Researcher: The target is a stress-response A/B barrel domain-containing protein from Microbacteriaceae: MLIHVVSWKIADAAGPEGQQKIASIVAGLESLVGAVPSIRSLRVGPSVVTGPNHWDLGLVVEFNDEVGLEAYQVHPEHQKVGAQIRLLVSGQAVVDFLV

The starting design is a nanobody: EVQLVESGGGLVQPGRSLTLSCAASGFTISPYEMTWYRQAPGKQRELVAFIGSRTIVYADSVKGRFTISRDNAKNSIYLQMNSLRPEDTALYYCAAWKYPPGSPNGWKNYWGQGTQVTVSS

Structure prediction before any mutation:
Amino acid sequence: MLIHVVSWKIADAAGPEGQQKIASIVAGLESLVGAVPSIRSLRVGPSVVTGPNHWDLGLVVEFNDEVGLEAYQVHPEHQKVGAQIRLLVSGQAVVDFLV
Amino acid sequence: EVQLVESGGGLVQPGRSLTLSCAASGFTISPYEMTWYRQAPGKQRELVAFIGSRTIVYADSVKGRFTISRDNAKNSIYLQMNSLRPEDTALYYCAAWKYPPGSPNGWKNYWGQGTQVTVSS
Repeated sequence: MLIHVVSWKIADAAGPEGQQKIASIVAGLESLVGAVPSIRSLRVGPSVVTGPNHWDLGLVVEFNDEVGLEAYQVHPEHQKVGAQIRLLVSGQAVVDFLV
Repeated sequence: EVQLVESGGGLVQPGRSLTLSCAASGFTISPYEMTWYRQAPGKQRELVAFIGSRTIVYADSVKGRFTISRDNAKNSIYLQMNSLRPEDTALYYCAAWKYPPGSPNGWKNYWGQGTQVTVSS
């Protein structure tokens, strides 16, 4: 099992524009579940804790293995959603690990 | 210093073609994902075309009419826009998705200033 973890920073995340960006990103990512076959599970949500060390939005995706992750990364639907996310975020960090 | 400079925009009649260029300096584009976005008046910025190492993706509204390409020797990407329509009128932006060294923010888009395309009869 491979766990793909992503965190984003979003400018003014607590305000109305930031909340709109979060909602758009969540909807885009959730649309991938039926579209990208290698996704075993996908969970996305905003941080419920605010602080200097807390980023604004988190994603956890499960894959069978690194082959599944690669299929997701190159999938056209994922790349469309990714390009839209890049319009809305001010930072991204990623960790991939095996369990 | 990272810079992206778009050029090739202009005023054209519907059905005509334009080629946009995006020249990069301060980094080598080769390993990076590059994207054309556009913003029409009063609308949000949207994806036009994406070029990665192994994949190219287009927005549905431009598929079959626009072609993105990369020339690593010239450190540039291009957007060939054929069969232009009035709804293609927008400010067109080039973006590079890169990791700035020492940044606390991780990966981000670096943006050009944009080039205006106006399609009018």

How does it sit?

Modeller: Its framework lies against a target helix, with Tyr37, Arg45, Leu47 and Trp111 together covering the target's Lys80, Ala83 and Leu87. Binder residues Glu33, Arg54 and Asp60 form salt bridges with target Arg86, Glu70 and Lys80, respectively. CDR2 rests around the target's Gln79, while CDR3 pairs backbone to backbone with a target strand at Gln92.

Numbering is sequential along each chain, not by an antibody scheme. Every structure and binding effect here is a computed prediction, not a measurement.

Researcher: With that design as the reference, what does W107F do?

Modeller: Computed binding goes up, and this mutant becomes the reference. In CDR3, Trp107 makes a backbone hydrogen bond with target Gln92, whereas Phe107 lies along target Val89, Ser90, Gly91 and Gln92. The smaller ring probably fits this stretch more closely. The binder's Tyr99 also gains a hydrogen bond to target Arg86, while its Trp97 leaves Gln92.

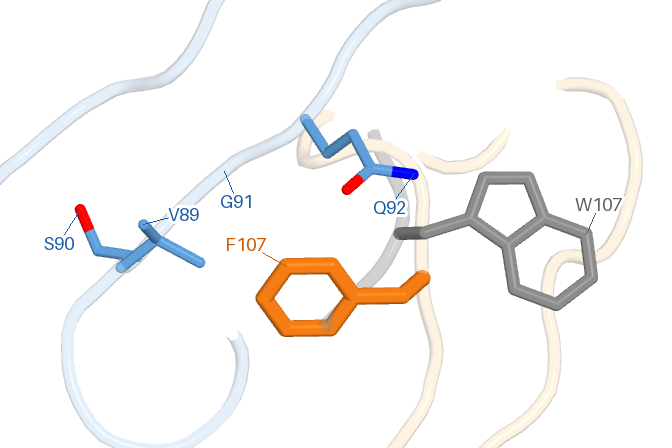
W107F, with the old side chain in gray, the new one in orange, and target Val89, Ser90, Gly91 and Gln92 in blue. Only one of the repeated predictions is pictured each time, with dashes for its possible hydrogen bonds; the description keeps to bonds found in a majority of the models.

Researcher: What about V57I, W97Y and Y99E together?

Modeller: Computed binding drops sharply. Ile57 in CDR2 keeps valine's contacts with target Pro76, Gln79 and Lys80. In CDR3, Tyr97 adds a hydrogen bond to target Gln92, but Glu99 loses tyrosine's bond to target Arg86, and Asn105 loses its backbone pairing. The CDR3 changes look the likelier cause, though none is isolated.

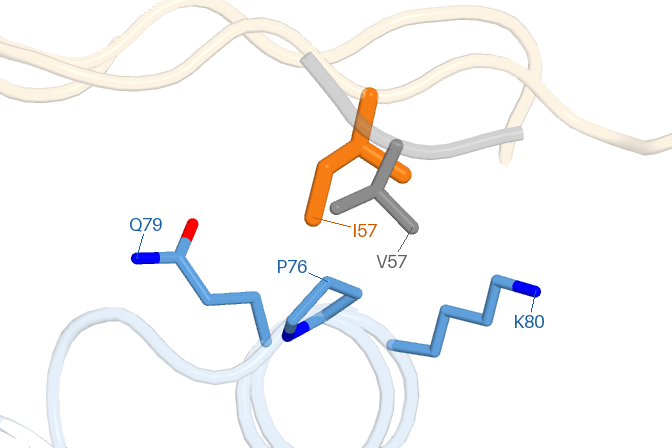
V57I beside target Pro76, Gln79 and Lys80.

Researcher: And Y99E alone?

Modeller: It sends computed binding far down. Glu99 replaces the hydrogen bond to target Arg86 with a salt bridge, which looks attractive. However, binder Asn105 loses its bond to target Lys9, and Phe107 comes off target Ser90. In this setting, the new charge pair may come at the expense of the rest of the loop.

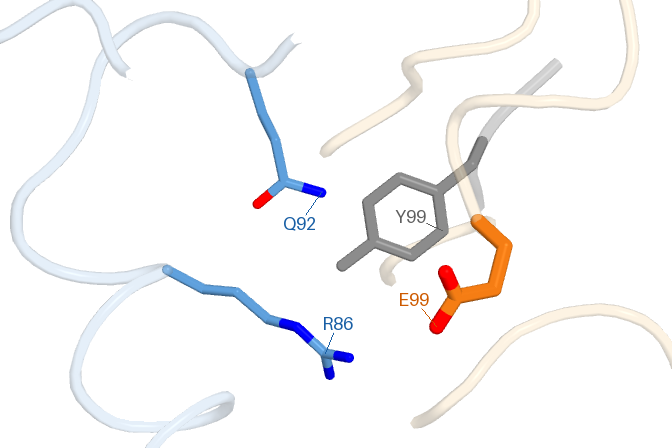
Y99E with target Arg86 and Gln92.

Researcher: How does the mutant with T55M, W97Q and F107H fare?

Modeller: Computed binding falls steeply. In the reference, these positions touch target Val74, Arg86 and the Val89 to Gln92 stretch, respectively. The mutant cannot be placed reliably, so lost aromatic packing is only a possible explanation.

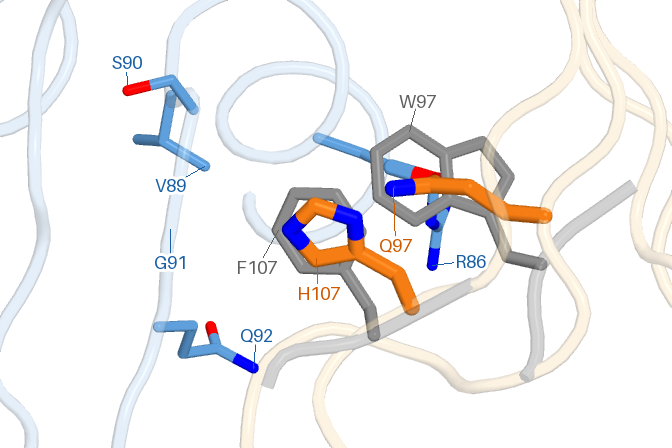
F107H and W97Q with target Arg86 and Val89 through Gln92.

Researcher: What happens with F50N, V57E and N105M?

Modeller: There is a large fall in computed binding, and the docking is uncertain. The substitutions put polar groups where Phe50 and Val57 rest around target Gln79, and remove the Asn105 amide from beside target Lys9. Any of them could contribute.

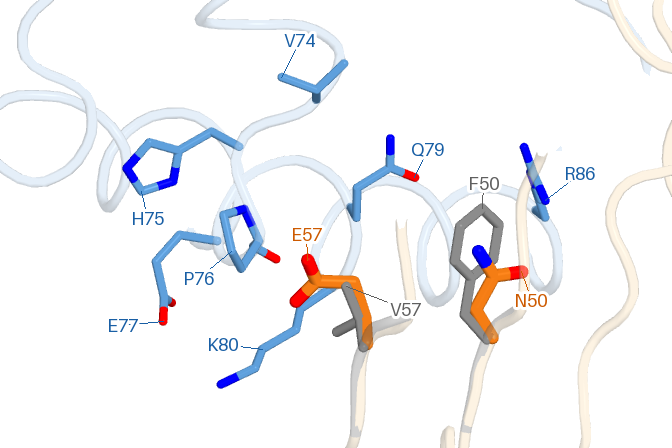
V57E and F50N, laid onto the reference's pose, near target Pro76, Gln79, Lys80 and Arg86.

Researcher: And F50Q, V57I and P100D?

Modeller: Computed binding rises, making this the reference. Where Phe50 in CDR2 only leans on target Gln79, Gln50 hydrogen-bonds to both Gln79 and Arg86, so an amide plausibly suits this polar patch. Ile57 loses touch with target Pro76, and position 100 in CDR3 has no stable contact before or after. Elsewhere, binder Trp97 gains packing, Phe107 trades some for a backbone bond, and Tyr99 releases target Arg86. The credit belongs to the set.

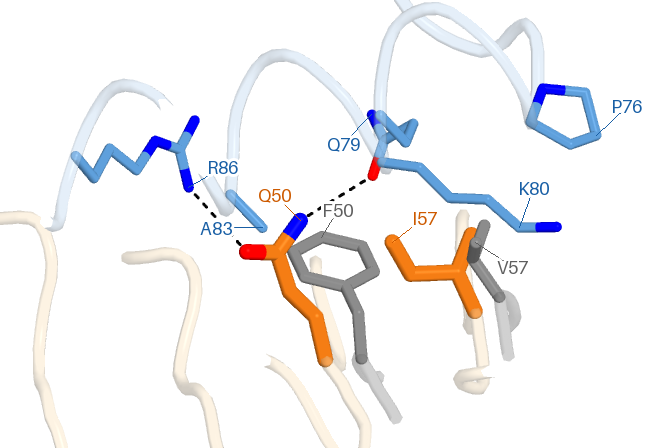
V57I and F50Q among target Pro76, Gln79, Lys80, Ala83 and Arg86.

Researcher: What do G106E, K108R and N109D do?

Modeller: They lower computed binding greatly. All sit in CDR3. Glu106, like glycine, only grazes the target, and Arg108 loses lysine's faint touch on target Ser90. Asp109 gives up asparagine's hydrogen bond to the backbone of target Arg86, perhaps because a carboxylate cannot donate one. Binder Asn105 also loses its bond to target Lys9.

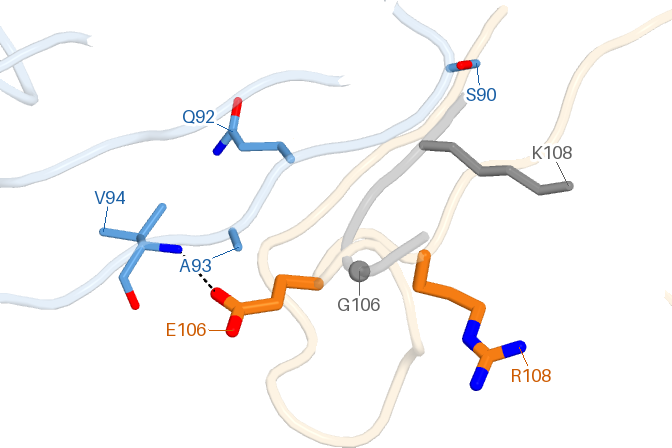
G106E and K108R near target Ser90, Gln92, Ala93 and Val94.

Researcher: What about Q50Y, T55L and F107Y?

Modeller: Computed binding goes far down, with no trustworthy pose to explain it. The reference's Gln50 and Thr55 both hydrogen-bond to target Gln79, and bulkier replacements might disrupt that arrangement. The effect of the hydroxyl added at 107 cannot be separated out.

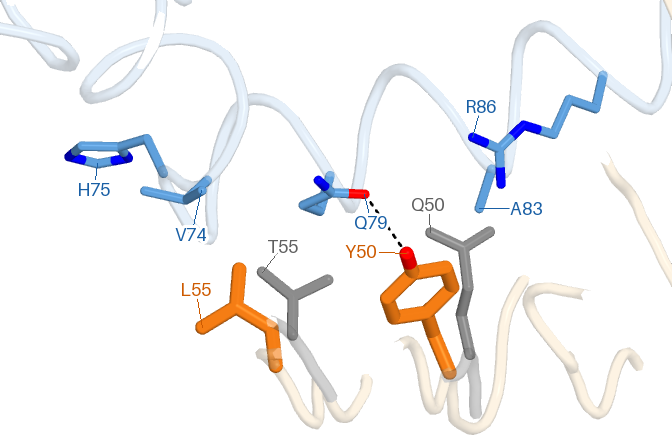
T55L and Q50Y with target Val74, Gln79, Ala83 and Arg86.

Researcher: And T55R, W97S and N109Q?

Modeller: Again computed binding drops heavily. A long cation replaces the compact Thr55, serine removes the ring lying on target Arg86, Val89 and Gln92, and the amide that reaches Arg86's backbone is lengthened. The mutant's position is too uncertain to show which matters.

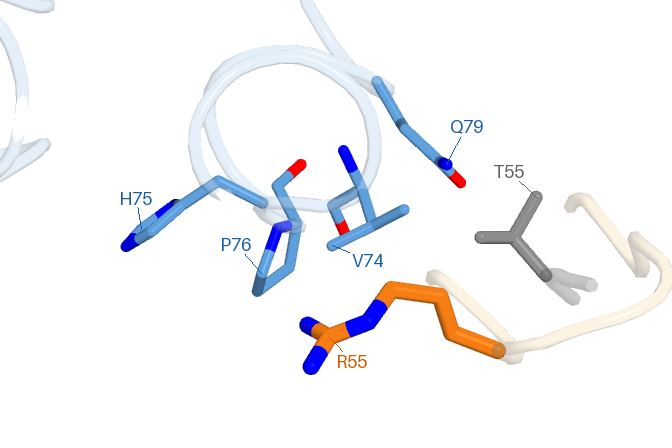
T55R near target Val74, His75, Pro76 and Gln79.

Researcher: How do I57V, Y99E and N109Q fare?

Modeller: Computed binding climbs sharply, and all three pass into the reference. Val57 regains target Pro76, and Gln109 keeps the bond to the backbone of target Arg86. Binder Phe107 exchanges its backbone bond for packing on target Val89 and Ser90, Asn105 also reaches Ser90, and Trp97 loses some packing.

Glu99 only brushes target Gln92. It may be tolerated now because Tyr99 has no bond to lose in this background. No single substitution can claim the gain.

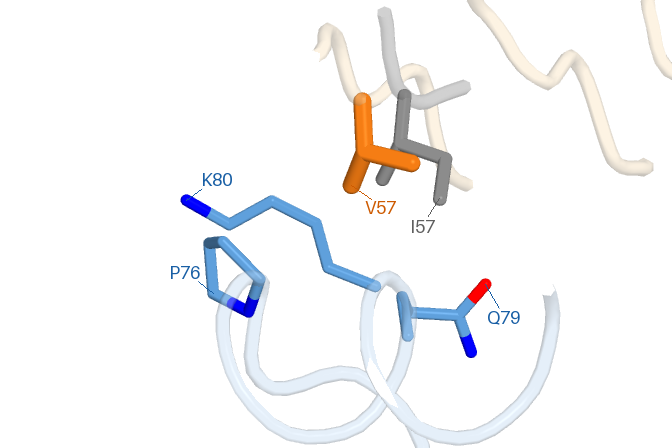
I57V beside target Pro76, Gln79 and Lys80.

Researcher: What comes of E33A, T55I and F107H?

Modeller: A steep decline in computed binding. Ala33 in CDR1 cannot keep the salt bridge to target Arg86. Ile55 still touches target Gln79 but loses threonine's hydrogen bond and its contact with Val74. His107 scarcely meets the stretch that phenylalanine covers. Each CDR gives something up, and the losses may add together.

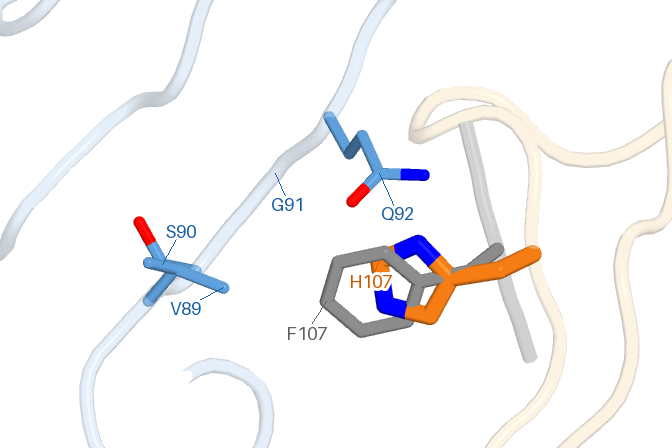
F107H beside target Val89 through Gln92.

Researcher: And R54G, Y58F and G106L?

Modeller: Computed binding goes down a long way. In CDR2, Gly54 loses the salt bridge with target Glu70, while position 58 stays peripheral. Leu106 finds new packing on target Trp55 and Gly91, but its neighbour Asn105 loses its hold on target Lys9, Ser90 and Gln92. The added hydrophobic contact apparently fails to compensate.

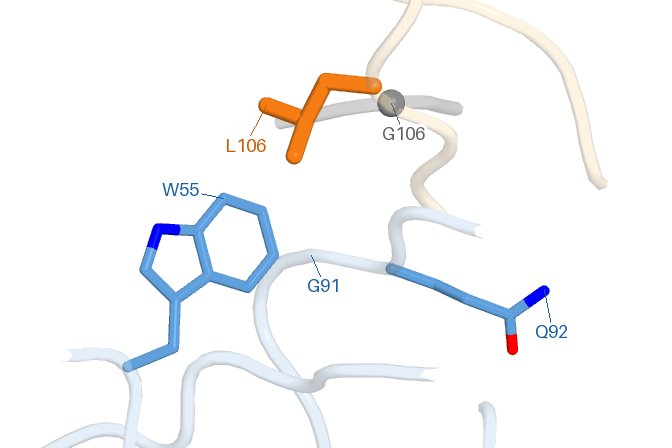
G106L with target Trp55, Gly91 and Gln92.

Researcher: What about R54K, T55A and G106R?

Modeller: These also cut computed binding severely. Lys54 preserves the salt bridge to target Glu70, but Ala55 hardly reaches target Val74 and Gln79 and has no hydroxyl to bond with. Arg106 lies against target Trp55 while bringing its positive charge near target Lys9, whose bond to binder Asn105 disappears. Repulsion and the lost threonine contacts are both plausible costs.

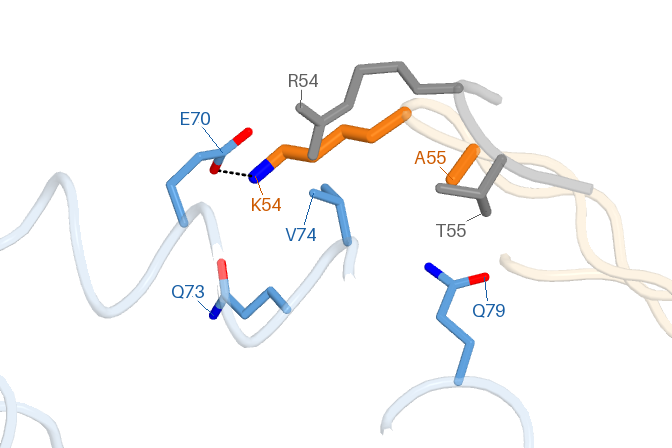
R54K and T55A near target Glu70, Gln73, Val74 and Gln79.

Researcher: What does N105R do alone?

Modeller: Computed binding stays about level, so the reference keeps asparagine. Arg105 retains the backbone pairing with target Gln92, and trades the Lys9 bond and Ser90 packing for a hydrogen bond to Ser90's backbone. That suggests the bond to target Lys9 is replaceable.

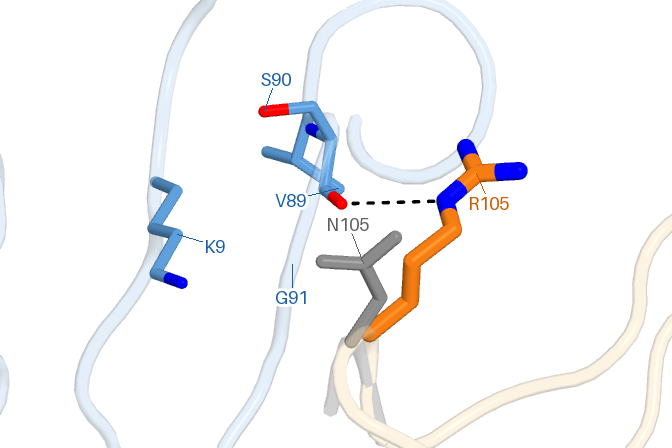
N105R with target Lys9, Val89, Ser90 and Gly91.

Researcher: And Y58Q, G106F and F107N?

Modeller: Computed binding plunges. Binder positions 58 and 106 remain at the margins, but Asn107 holds none of phenylalanine's packing, and Gln109 loses its bond to target Arg86. A small polar side chain probably cannot stand in for the ring, though the other substitutions may contribute.

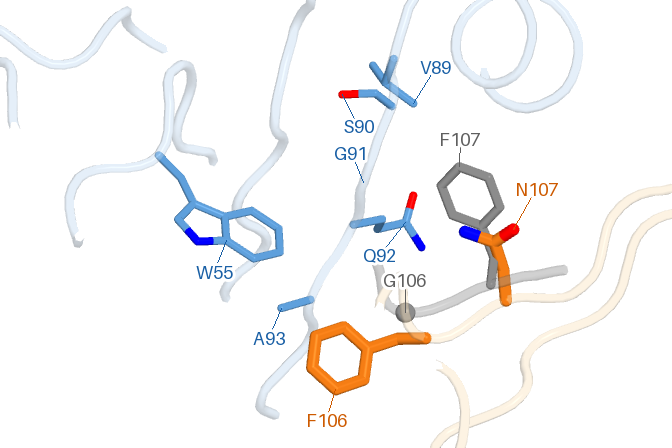
F107N and G106F near target Trp55 and Val89 through Ala93.

Researcher: How about T55K, N105K and F107N?

Modeller: The mutant's computed binding is much lower. Lys55 touches target Gln79, but neither it nor binder Gln50 now hydrogen-bonds there. Lys105 keeps only the backbone pairing with target Gln92, and Asn107 merely skims Gly91 and Gln92. The binder seems to loosen on helix and strand alike.

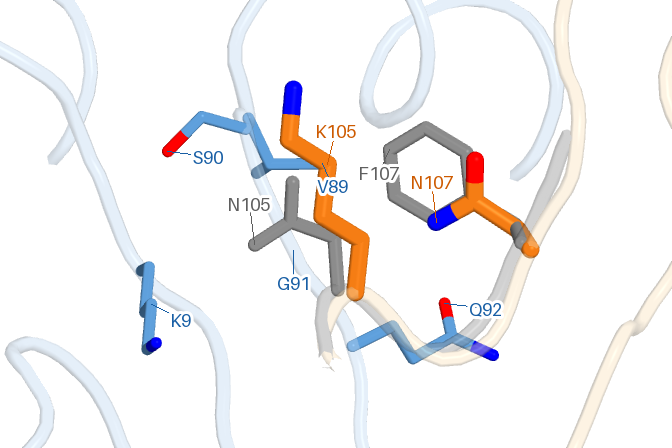
N105K and F107N with target Lys9 and Val89 through Gln92.

Researcher: What does Y58F do by itself?

Modeller: It leaves computed binding essentially unchanged, and the reference stands. Either ring only grazes target Lys80, so the hydroxyl appears dispensable. This points to R54G, G106L or both as the trouble in the earlier mutant containing Y58F.

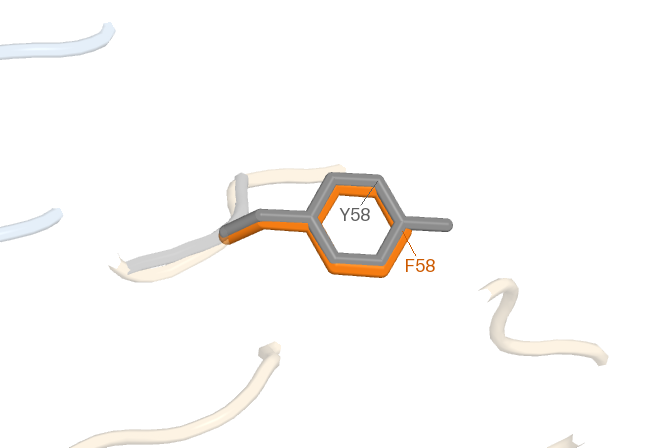
Y58F, with no target residue close enough to be drawn.

Researcher: And Q50M, G106N and Q109D?

Modeller: Computed binding goes down. Met50 rests on target Gln79 but lacks glutamine's hydrogen bonds to Gln79 and Arg86, and Asp109 loses the bond to Arg86's backbone. Asn106 gains packing and a hydrogen bond at target Gln92, as binder Phe107 lets go of it. That new contact seems too little to offset the losses.

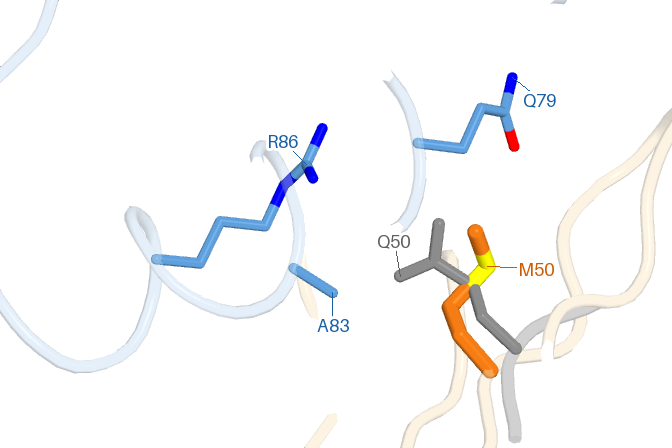
Q50M beside target Gln79, Ala83 and Arg86.

Researcher: Which design comes out best overall?

Modeller: The current reference, whose computed binding is far above the start's. It carries F50Q, Y99E, P100D, W107F and N109Q, with position 57 back to valine, and its interface is predicted with confidence.

Its sequence is: EVQLVESGGGLVQPGRSLTLSCAASGFTISPYEMTWYRQAPGKQRELVAQIGSRTIVYADSVKGRFTISRDNAKNSIYLQMNSLRPEDTALYYCAAWKEDPGSPNGFKQYWGQGTQVTVSS

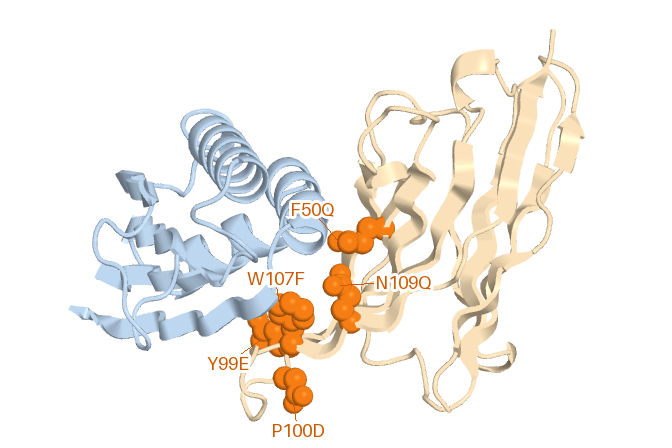
The whole final complex, with the target pale blue, the binder pale orange and side chains that differ from the start as orange spheres.

Researcher: So what does this target want from a binder?

Modeller: On the target's helices, the predictions favor matched polar partners. Target Arg86 takes an acid at binder position 33, an amide at 50, tryptophan packing from 97 and a hydrogen-bond donor at 109. Target Gln79 takes bonds from Gln50 and the small Thr55, with Val57 packed alongside. A positive side chain at binder 54 and a negative one at 60 meet target Glu70 and Lys80. The framework's Tyr37, Arg45, Leu47 and Trp111 cover target Ala83 and Leu87, although no mutant tests them.

Along target Val89 to Gln92, the predictions favor phenylalanine at binder 107, the one gain traced to a single substitution, and backbone pairing from 105, where asparagine or arginine serves.

They disfavor mutants that replace Thr55, put polar residues at 107 or aspartate at 109, enlarge Gly106, or remove the salt bridges, though that evidence comes from combined substitutions. Glu99 depends on its surroundings, and a new contact is best judged alongside what the rest of the loop gives up for it.